# Redesigning a nanobody against a DUF1667 protein

The target is a bacterial DUF1667 domain-containing protein.

Target sequence: MKILTCIVCPVGCKIKIDEDGNIQGARCDRGVGFVKRELLSSERILTTTVKIEGGIVRVIPVKSSRPVSKNKLRDIVKRISNISVPAPINRGDVVYEDNDVKLVATRSVPEREDV

Starting nanobody binder, numbered sequentially along the chain: EVQLQASGGGLVQAGGSLRLSCAASGRTKRIYAMAWFRQAPGKEREFVTAILWIDDETSYTDSVKGRFTISRDNAKNTVYLEMNSLKPEDTAVYYCATNVVVRPGGGTSESEYDYWGQGTQVTVSS

Every structure and outcome described here is a computed prediction, not a laboratory measurement.

## Candidate 1

Q: Consider three binder replacements: lysine 29 to tryptophan and tyrosine 32 to tryptophan in the CDR1 loop, and isoleucine 54 to proline in CDR2. Lys29 rests against target Pro88 and forms a salt bridge with Glu111, Tyr32 grazes target Ser84 and Pro86, and Ile54 contacts target Glu53, Ser84 and Val85. Do they raise, lower or preserve binding?

A: They lower predicted binding sharply. No reliable bound arrangement emerges, and the blame cannot be assigned to any one replacement.

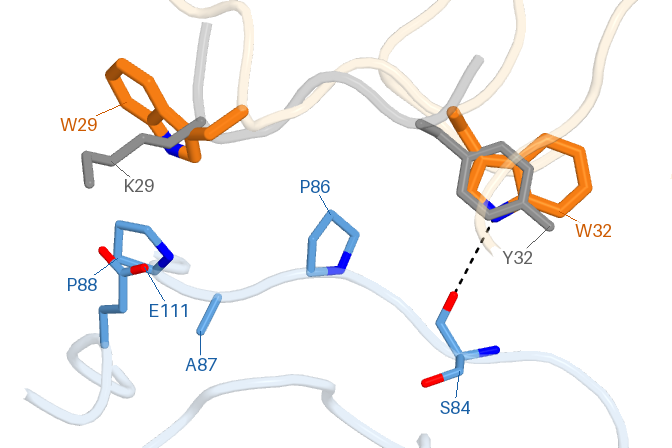
Lysine 29 to tryptophan and tyrosine 32 to tryptophan near target Pro86, Pro88 and Glu111, with old side chains gray, new ones orange and target residues blue. These views use one predicted model apiece and draw its polar contacts as dashes; the description keeps to bonds found in a majority of the models.

## Candidate 2

Q: In CDR1, Arg27 forms a salt bridge with target Asp93. Would changing arginine 27 to threonine make the binder better?

A: Probably not; it looks worse, and the binder's placement becomes uncertain. Threonine is short and neutral, so the lost attraction to Asp93 is a plausible cause.

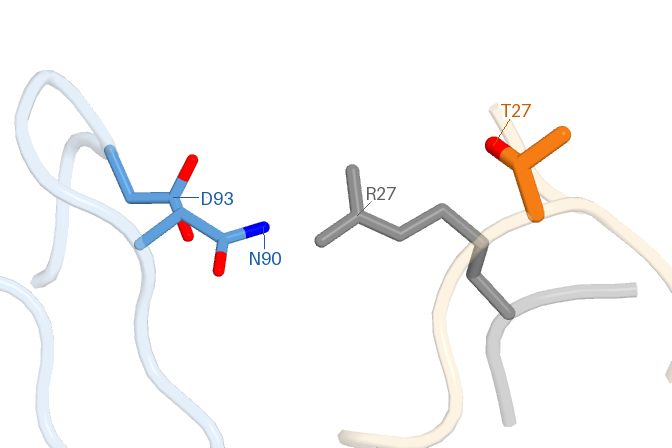
Arginine 27 to threonine, with target Asn90 and Asp93.

## Candidate 3

Q: The binder's Arg27 and Arg30 both pair with target Asp93, Arg30 also hydrogen-bonds to the backbone of target Val94, and Tyr32 brushes target Ser84 and Pro86. Does changing arginine 27 to glycine, arginine 30 to lysine and tyrosine 32 to leucine weaken the interaction?

A: Yes, it greatly weakens the predicted interaction, leaving no dependable complex. Keeping a positive charge at position 30 is apparently insufficient in this combination.

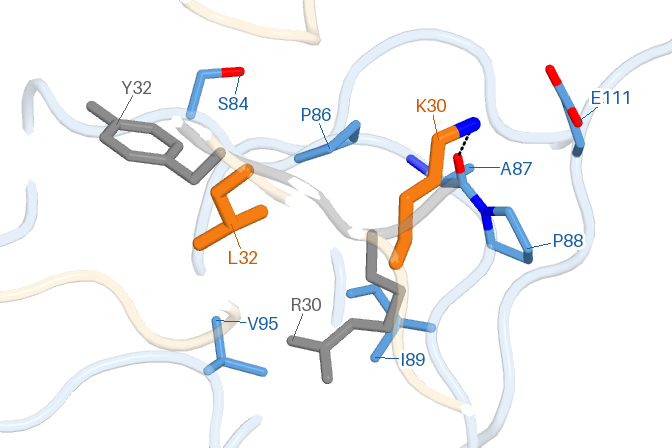
Arginine 30 to lysine and tyrosine 32 to leucine, with target Ser84, Pro86 and Pro88.

## Candidate 4

Q: The binder's Arg30 holds both Asp93 and the Val94 backbone on the target. What does changing arginine 30 to glycine alone do to binding?

A: It severely impairs predicted binding, and the binder cannot be placed with confidence. Glycine has no side chain, so both links are presumably lost without compensation.

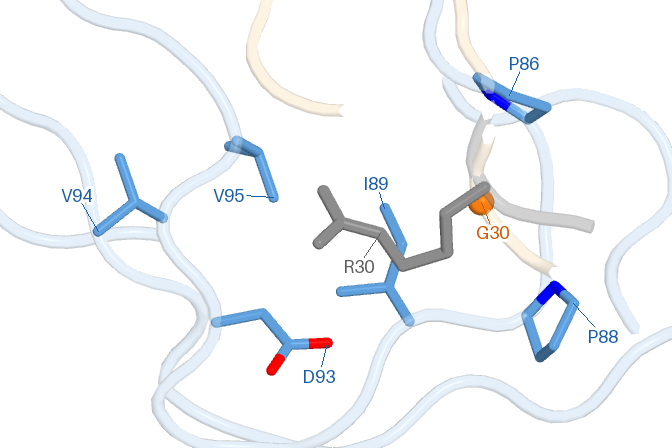
Arginine 30 to glycine, with target Pro88, Asp93 and Val94.

## Candidate 5

Q: Consider leucine 52 to lysine, at a CDR2 position with no lasting target contact. Does it raise, lower or preserve binding?

A: It raises predicted binding greatly, and this becomes the working design. Lys52 makes no stable contact either, so direct contacts do not explain the gain.

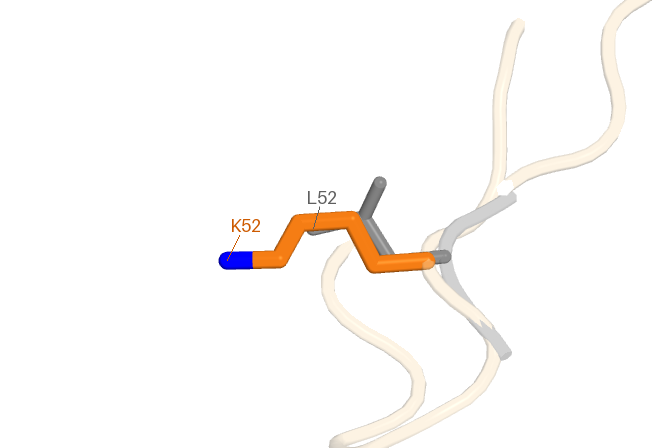
Leucine 52 to lysine, with no target residue near enough to draw.

## Candidate 6

Q: In the working design, Lys29 meets target Pro88 and Glu111, while Arg30 holds target Asp93 and Val94. Would changing lysine 29 to asparagine and arginine 30 to threonine make the binder better?

A: Probably not; it looks much worse, with no trustworthy bound structure. Removing two positive charges that face acidic residues is the likely cost.

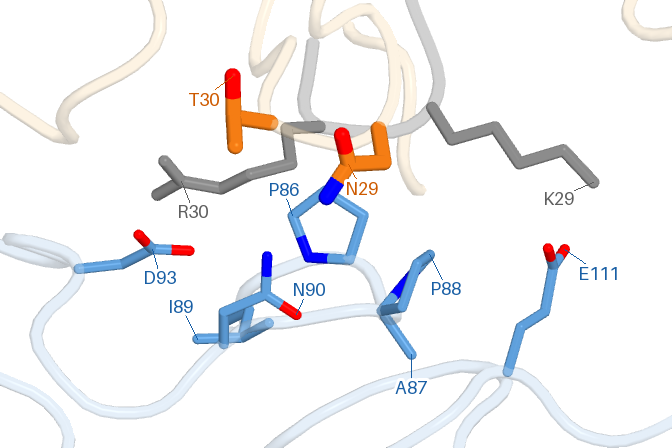
Lysine 29 to asparagine and arginine 30 to threonine, with target Pro88, Asp93 and Glu111.

## Candidate 7

Q: Asp55 in CDR2 has no consistent target contact, and Val100 in CDR3 only grazes target Val95. Does changing aspartate 55 to threonine and valine 100 to serine weaken the interaction?

A: Yes, it weakens the modelled interaction. Neither position gains a partner. Elsewhere, CDR1 adds contacts with target Pro86 and Pro88, but the binder's Arg27 and Lys29 lose their salt bridges, and Val102 leaves target Ile83. The harm seems indirect.

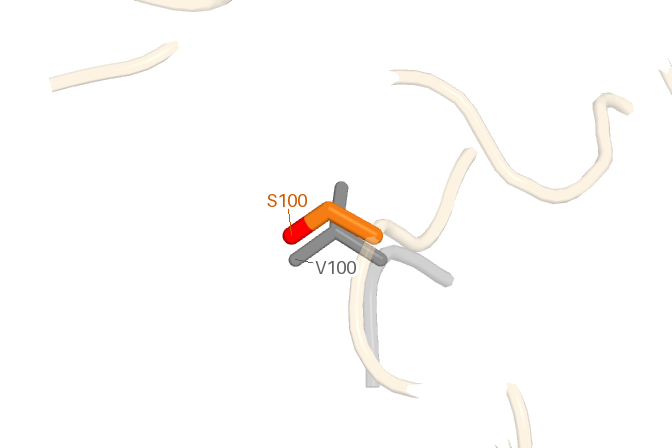
Valine 100 to serine, with no target residue close enough to show.

## Candidate 8

Q: With Lys52 in place, the binder's Arg30 still grips target Asp93 and Val94. What does changing arginine 30 to glycine do to binding here?

A: It again impairs predicted binding heavily. Gly30 merely skims target Pro86, probably a poor exchange for a salt bridge and a hydrogen bond.

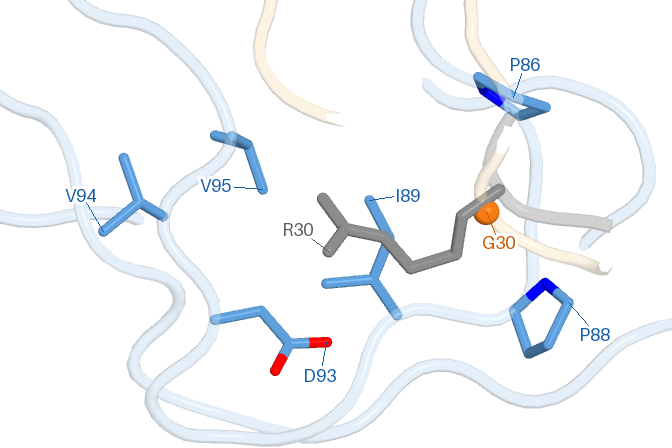
Arginine 30 to glycine, with target Pro86, Asp93 and Val94.

## Candidate 9

Q: Consider arginine 30 to glycine together with aspartate 56 to glycine in CDR2 and asparagine 99 to threonine in CDR3. Of these, only Arg30 steadily engages the target, at Asp93 and Val94. Does the set raise, lower or preserve binding?

A: It lowers computed binding steeply. Gly30 lightly brushes target Pro86, Ala87 and Pro88, while Gly56 and Thr99 find no partners. The binder's Val102 gains target Val85, but Ile54 loses its packing, which may compound the loss of the arginine.

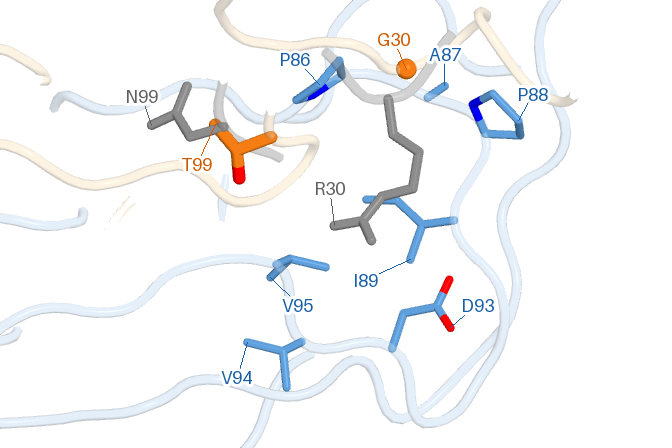
Arginine 30 to glycine and asparagine 99 to threonine, with target Pro86, Pro88 and Asp93.

## Candidate 10

Q: The binder's Val100 makes only glancing contact with target Val95. Would changing valine 100 to serine by itself make the binder better?

A: Probably not; it looks worse. Ser100 grazes target Val94, and the binder's Lys29 lets go of target Pro88 and Glu111. This CDR3 position appears to influence how CDR1 sits.

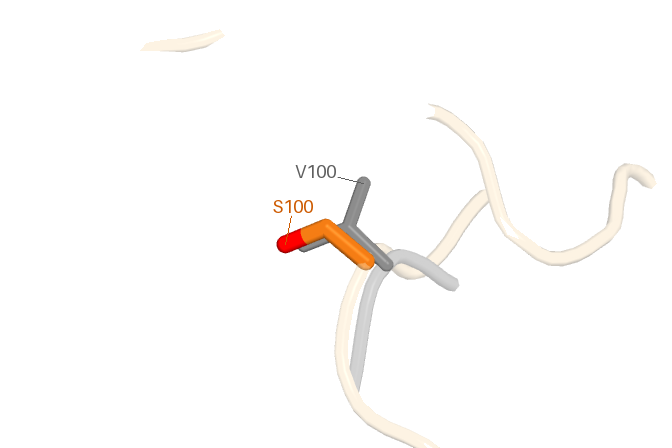
Valine 100 to serine, with no target residue within drawing range.

## Candidate 11

Q: The binder's Arg30 holds target Asp93 and Val94, Asn99 has no regular partner, and Val100 skims target Val95. Does combining arginine 30 to glycine, asparagine 99 to threonine and valine 100 to serine weaken the interaction?

A: No, the predicted interaction tightens, and all three join Lys52 in the working design. Gly30 makes a backbone-to-backbone hydrogen bond with target Pro88. The binder's Arg27 and Lys29 give up their salt bridges, Lys29 moves to target Asp93, Tyr32 settles on target Pro86, and Val102 reaches target Val85.

Gly30 and Ser100 each hurt alone, so the replacements seem to cooperate, perhaps letting the flexible glycine bring CDR1's backbone against the target. Thr99's own share is not isolated.

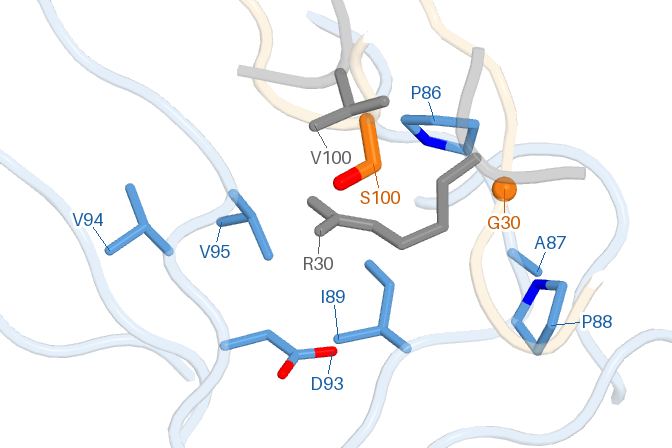
Arginine 30 to glycine and valine 100 to serine, with target Pro86, Pro88, Asp93 and Val95.

## Candidate 12

Q: The binder's Gly30, Tyr32 and Ile54 now meet target Pro88, Pro86 and Ser84, respectively. What does changing glycine 30 to alanine, tyrosine 32 to phenylalanine and isoleucine 54 to threonine do to binding?

A: It greatly impairs modelled binding. Ala30 only brushes the target, without the backbone hydrogen bond, and Phe32 and Thr54 make no lasting contact. This fit may be too close to absorb several modest changes.

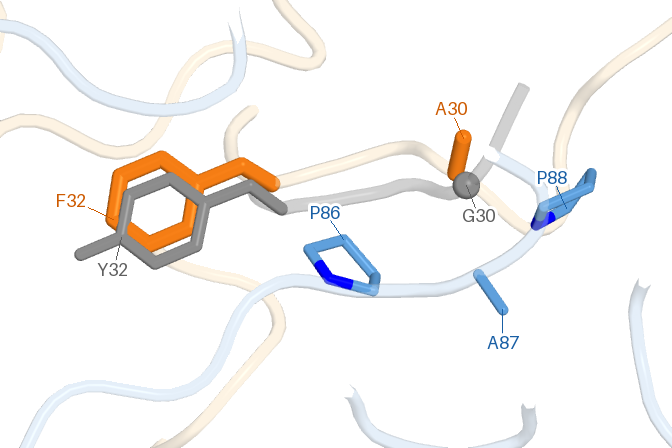
Glycine 30 to alanine and tyrosine 32 to phenylalanine, with target Pro86, Ala87 and Pro88.

## Candidate 13

Q: Consider glycine 30 to serine, serine 100 to threonine and arginine 103 to lysine. Gly30 bonds to target Pro88, Ser100 grazes target Pro86 and Val95, and Arg103 in CDR3 forms a salt bridge with target Glu97. Does binding rise, fall or hold?

A: It is predicted to fall a long way. The hydrogen bond and salt bridge fade to faint contacts, and Thr100 just reaches target Val94. The binder's Lys29 regains target Glu111, but packing on target Val85, Pro86 and Asp93 disappears. Pairing with Glu97 may depend on arginine's reach as well as its charge.

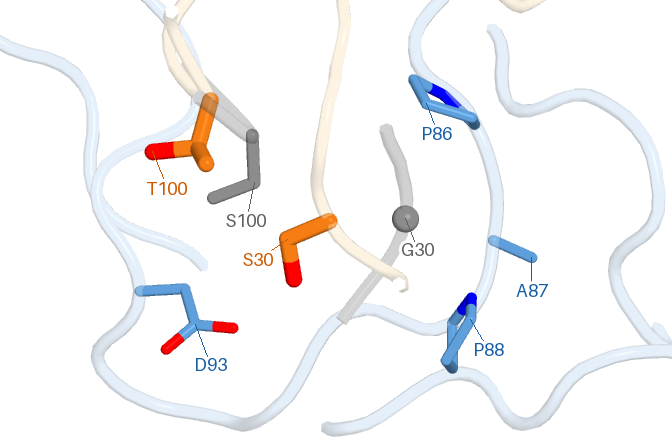
Glycine 30 to serine and serine 100 to threonine, with target Pro86, Pro88 and Asp93.

## Candidate 14

Q: The binder's Ile54 rests on target Ser84, Ser100 skims target Pro86 and Val95, and Val101 lies against target Val94 and Tyr96. Would changing isoleucine 54 to arginine, serine 100 to phenylalanine and valine 101 to arginine improve the binder?

A: Probably not; it looks far worse, and no convincing complex forms. All three side chains grow, and one brings charge to a hydrophobic patch, so crowding and mismatched chemistry are both plausible.

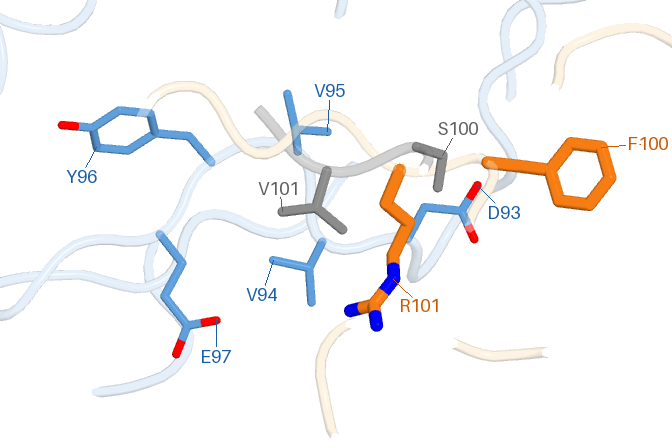
Valine 101 to arginine and serine 100 to phenylalanine, with target Val94, Val95 and Tyr96.

## Candidate 15

Q: In CDR3, Val101 contacts target Val94 and Tyr96, and Pro104 contacts target Tyr96 and Asp98. Does changing valine 101 to alanine and proline 104 to lysine weaken the interaction?

A: Yes, the computed interaction is much weaker, and the binder's position is unresolved. Both replacements probably remove snug nonpolar packing around target Tyr96.

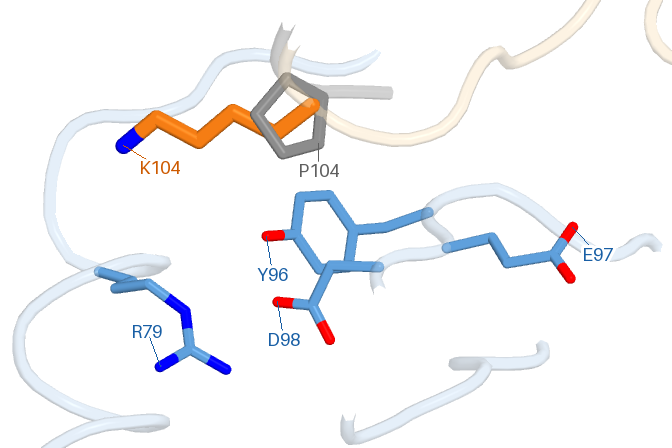
Proline 104 to lysine, overlaid on the working design's pose, with target Arg79, Tyr96, Glu97 and Asp98.

## Candidate 16

Q: The binder's Gly30 bonds to the backbone of target Pro88, while Ser100 lightly touches target Pro86 and Val95. What does changing glycine 30 to isoleucine and serine 100 to arginine do to binding?

A: It badly impairs predicted binding, despite attractive new contacts. Ile30 leans on target Pro88, Arg100 bonds to that proline's backbone and pairs with target Asp93, and Lys29 returns to target Glu111. However, the binder loses its Gly30 hydrogen bond and the packing of Tyr32 and Ile54, suggesting that the added bulk displaces a better fit.

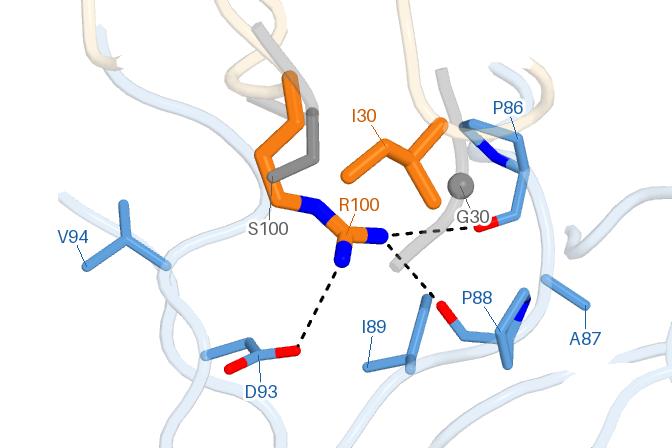
Serine 100 to arginine and glycine 30 to isoleucine, with target Pro86, Pro88 and Asp93.

## Candidate 17

Q: Consider methionine 34 to serine in CDR1 and aspartate 55 to threonine in CDR2, where neither residue consistently touches the target. Do they raise, lower or preserve binding?

A: They raise predicted binding, and both enter the working design. Neither new residue engages the target, but the binder's Ile54 gains contact with target Pro86. A subtle loop adjustment is possible, though neither replacement can take sole credit.

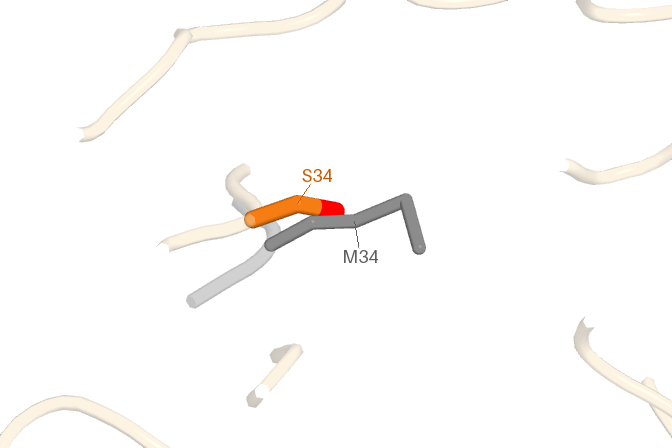
Methionine 34 to serine, with no target residue close enough to appear.

## Candidate 18

Q: The binder's Arg103 pairs with target Glu97, and Pro104 nestles against target Tyr96 and Asp98. Would changing arginine 103 to histidine and proline 104 to alanine make the binder better?

A: Probably not; it looks much worse. His103 touches Glu97 without a salt bridge, and Ala104 makes only faint contacts. Farther away, the binder's Gly30 loses its hydrogen bond and Ile54 leaves target Ser84, so CDR3 may help position the other loops.

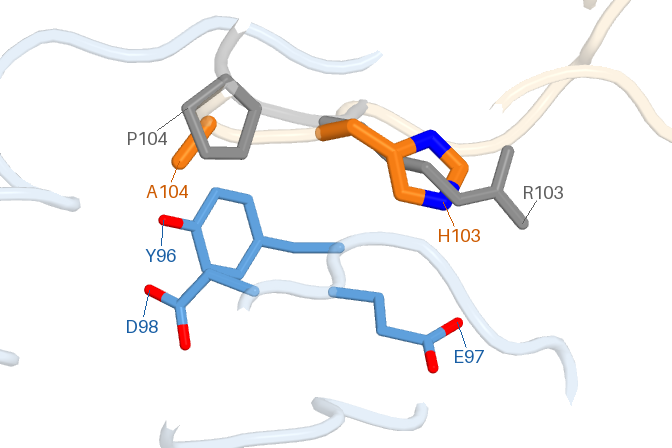
Proline 104 to alanine and arginine 103 to histidine, with target Tyr96, Glu97 and Asp98.

## What this target wants from a binder

The best design is candidate 17, predicted to be far better than the start. It carries arginine 30 to glycine, methionine 34 to serine, leucine 52 to lysine, aspartate 55 to threonine, asparagine 99 to threonine and valine 100 to serine.

Final sequence: EVQLQASGGGLVQAGGSLRLSCAASGRTKGIYASAWFRQAPGKEREFVTAIKWITDETSYTDSVKGRFTISRDNAKNTVYLEMNSLKPEDTAVYYCATTSVVRPGGGTSESEYDYWGQGTQVTVSS

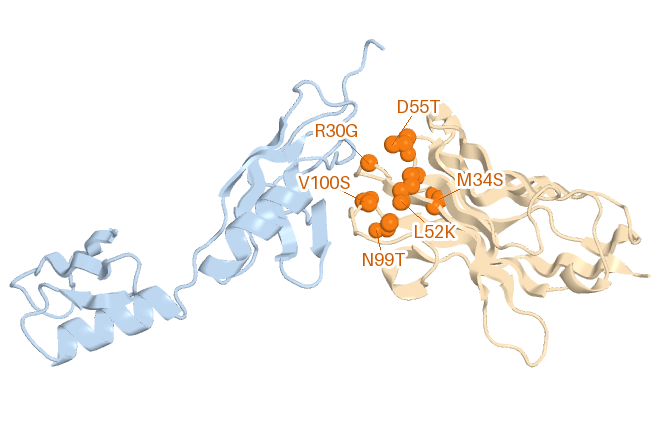
The whole final complex, with the target pale blue, the binder pale orange and side chains that differ from the start as orange spheres.

The predictions favor a CDR3 lying along the target's strand from Val95 to Asp98, with the binder's Val102 bonding backbone to backbone with target Val95 and Glu97. Compact nonpolar residues at binder positions 101, 102 and 104 suit target Tyr96, and arginine at 103 suits target Glu97.

Along the target's loop from Ser84 to Pro88, they favor the binder's Tyr32 and Ile54 for packing and Gly30 for a backbone hydrogen bond. That glycine pays off only in the company of Thr99 and Ser100; otherwise, arginine paired with target Asp93 fares better. Outside the contacts, Lys52 and the pair of Ser34 and Thr55 are favored.

The predictions argue against combinations that enlarge binder positions 30 and 100 in this arrangement, disturb the packing around target Tyr96, or sacrifice close fit for extra salt bridges.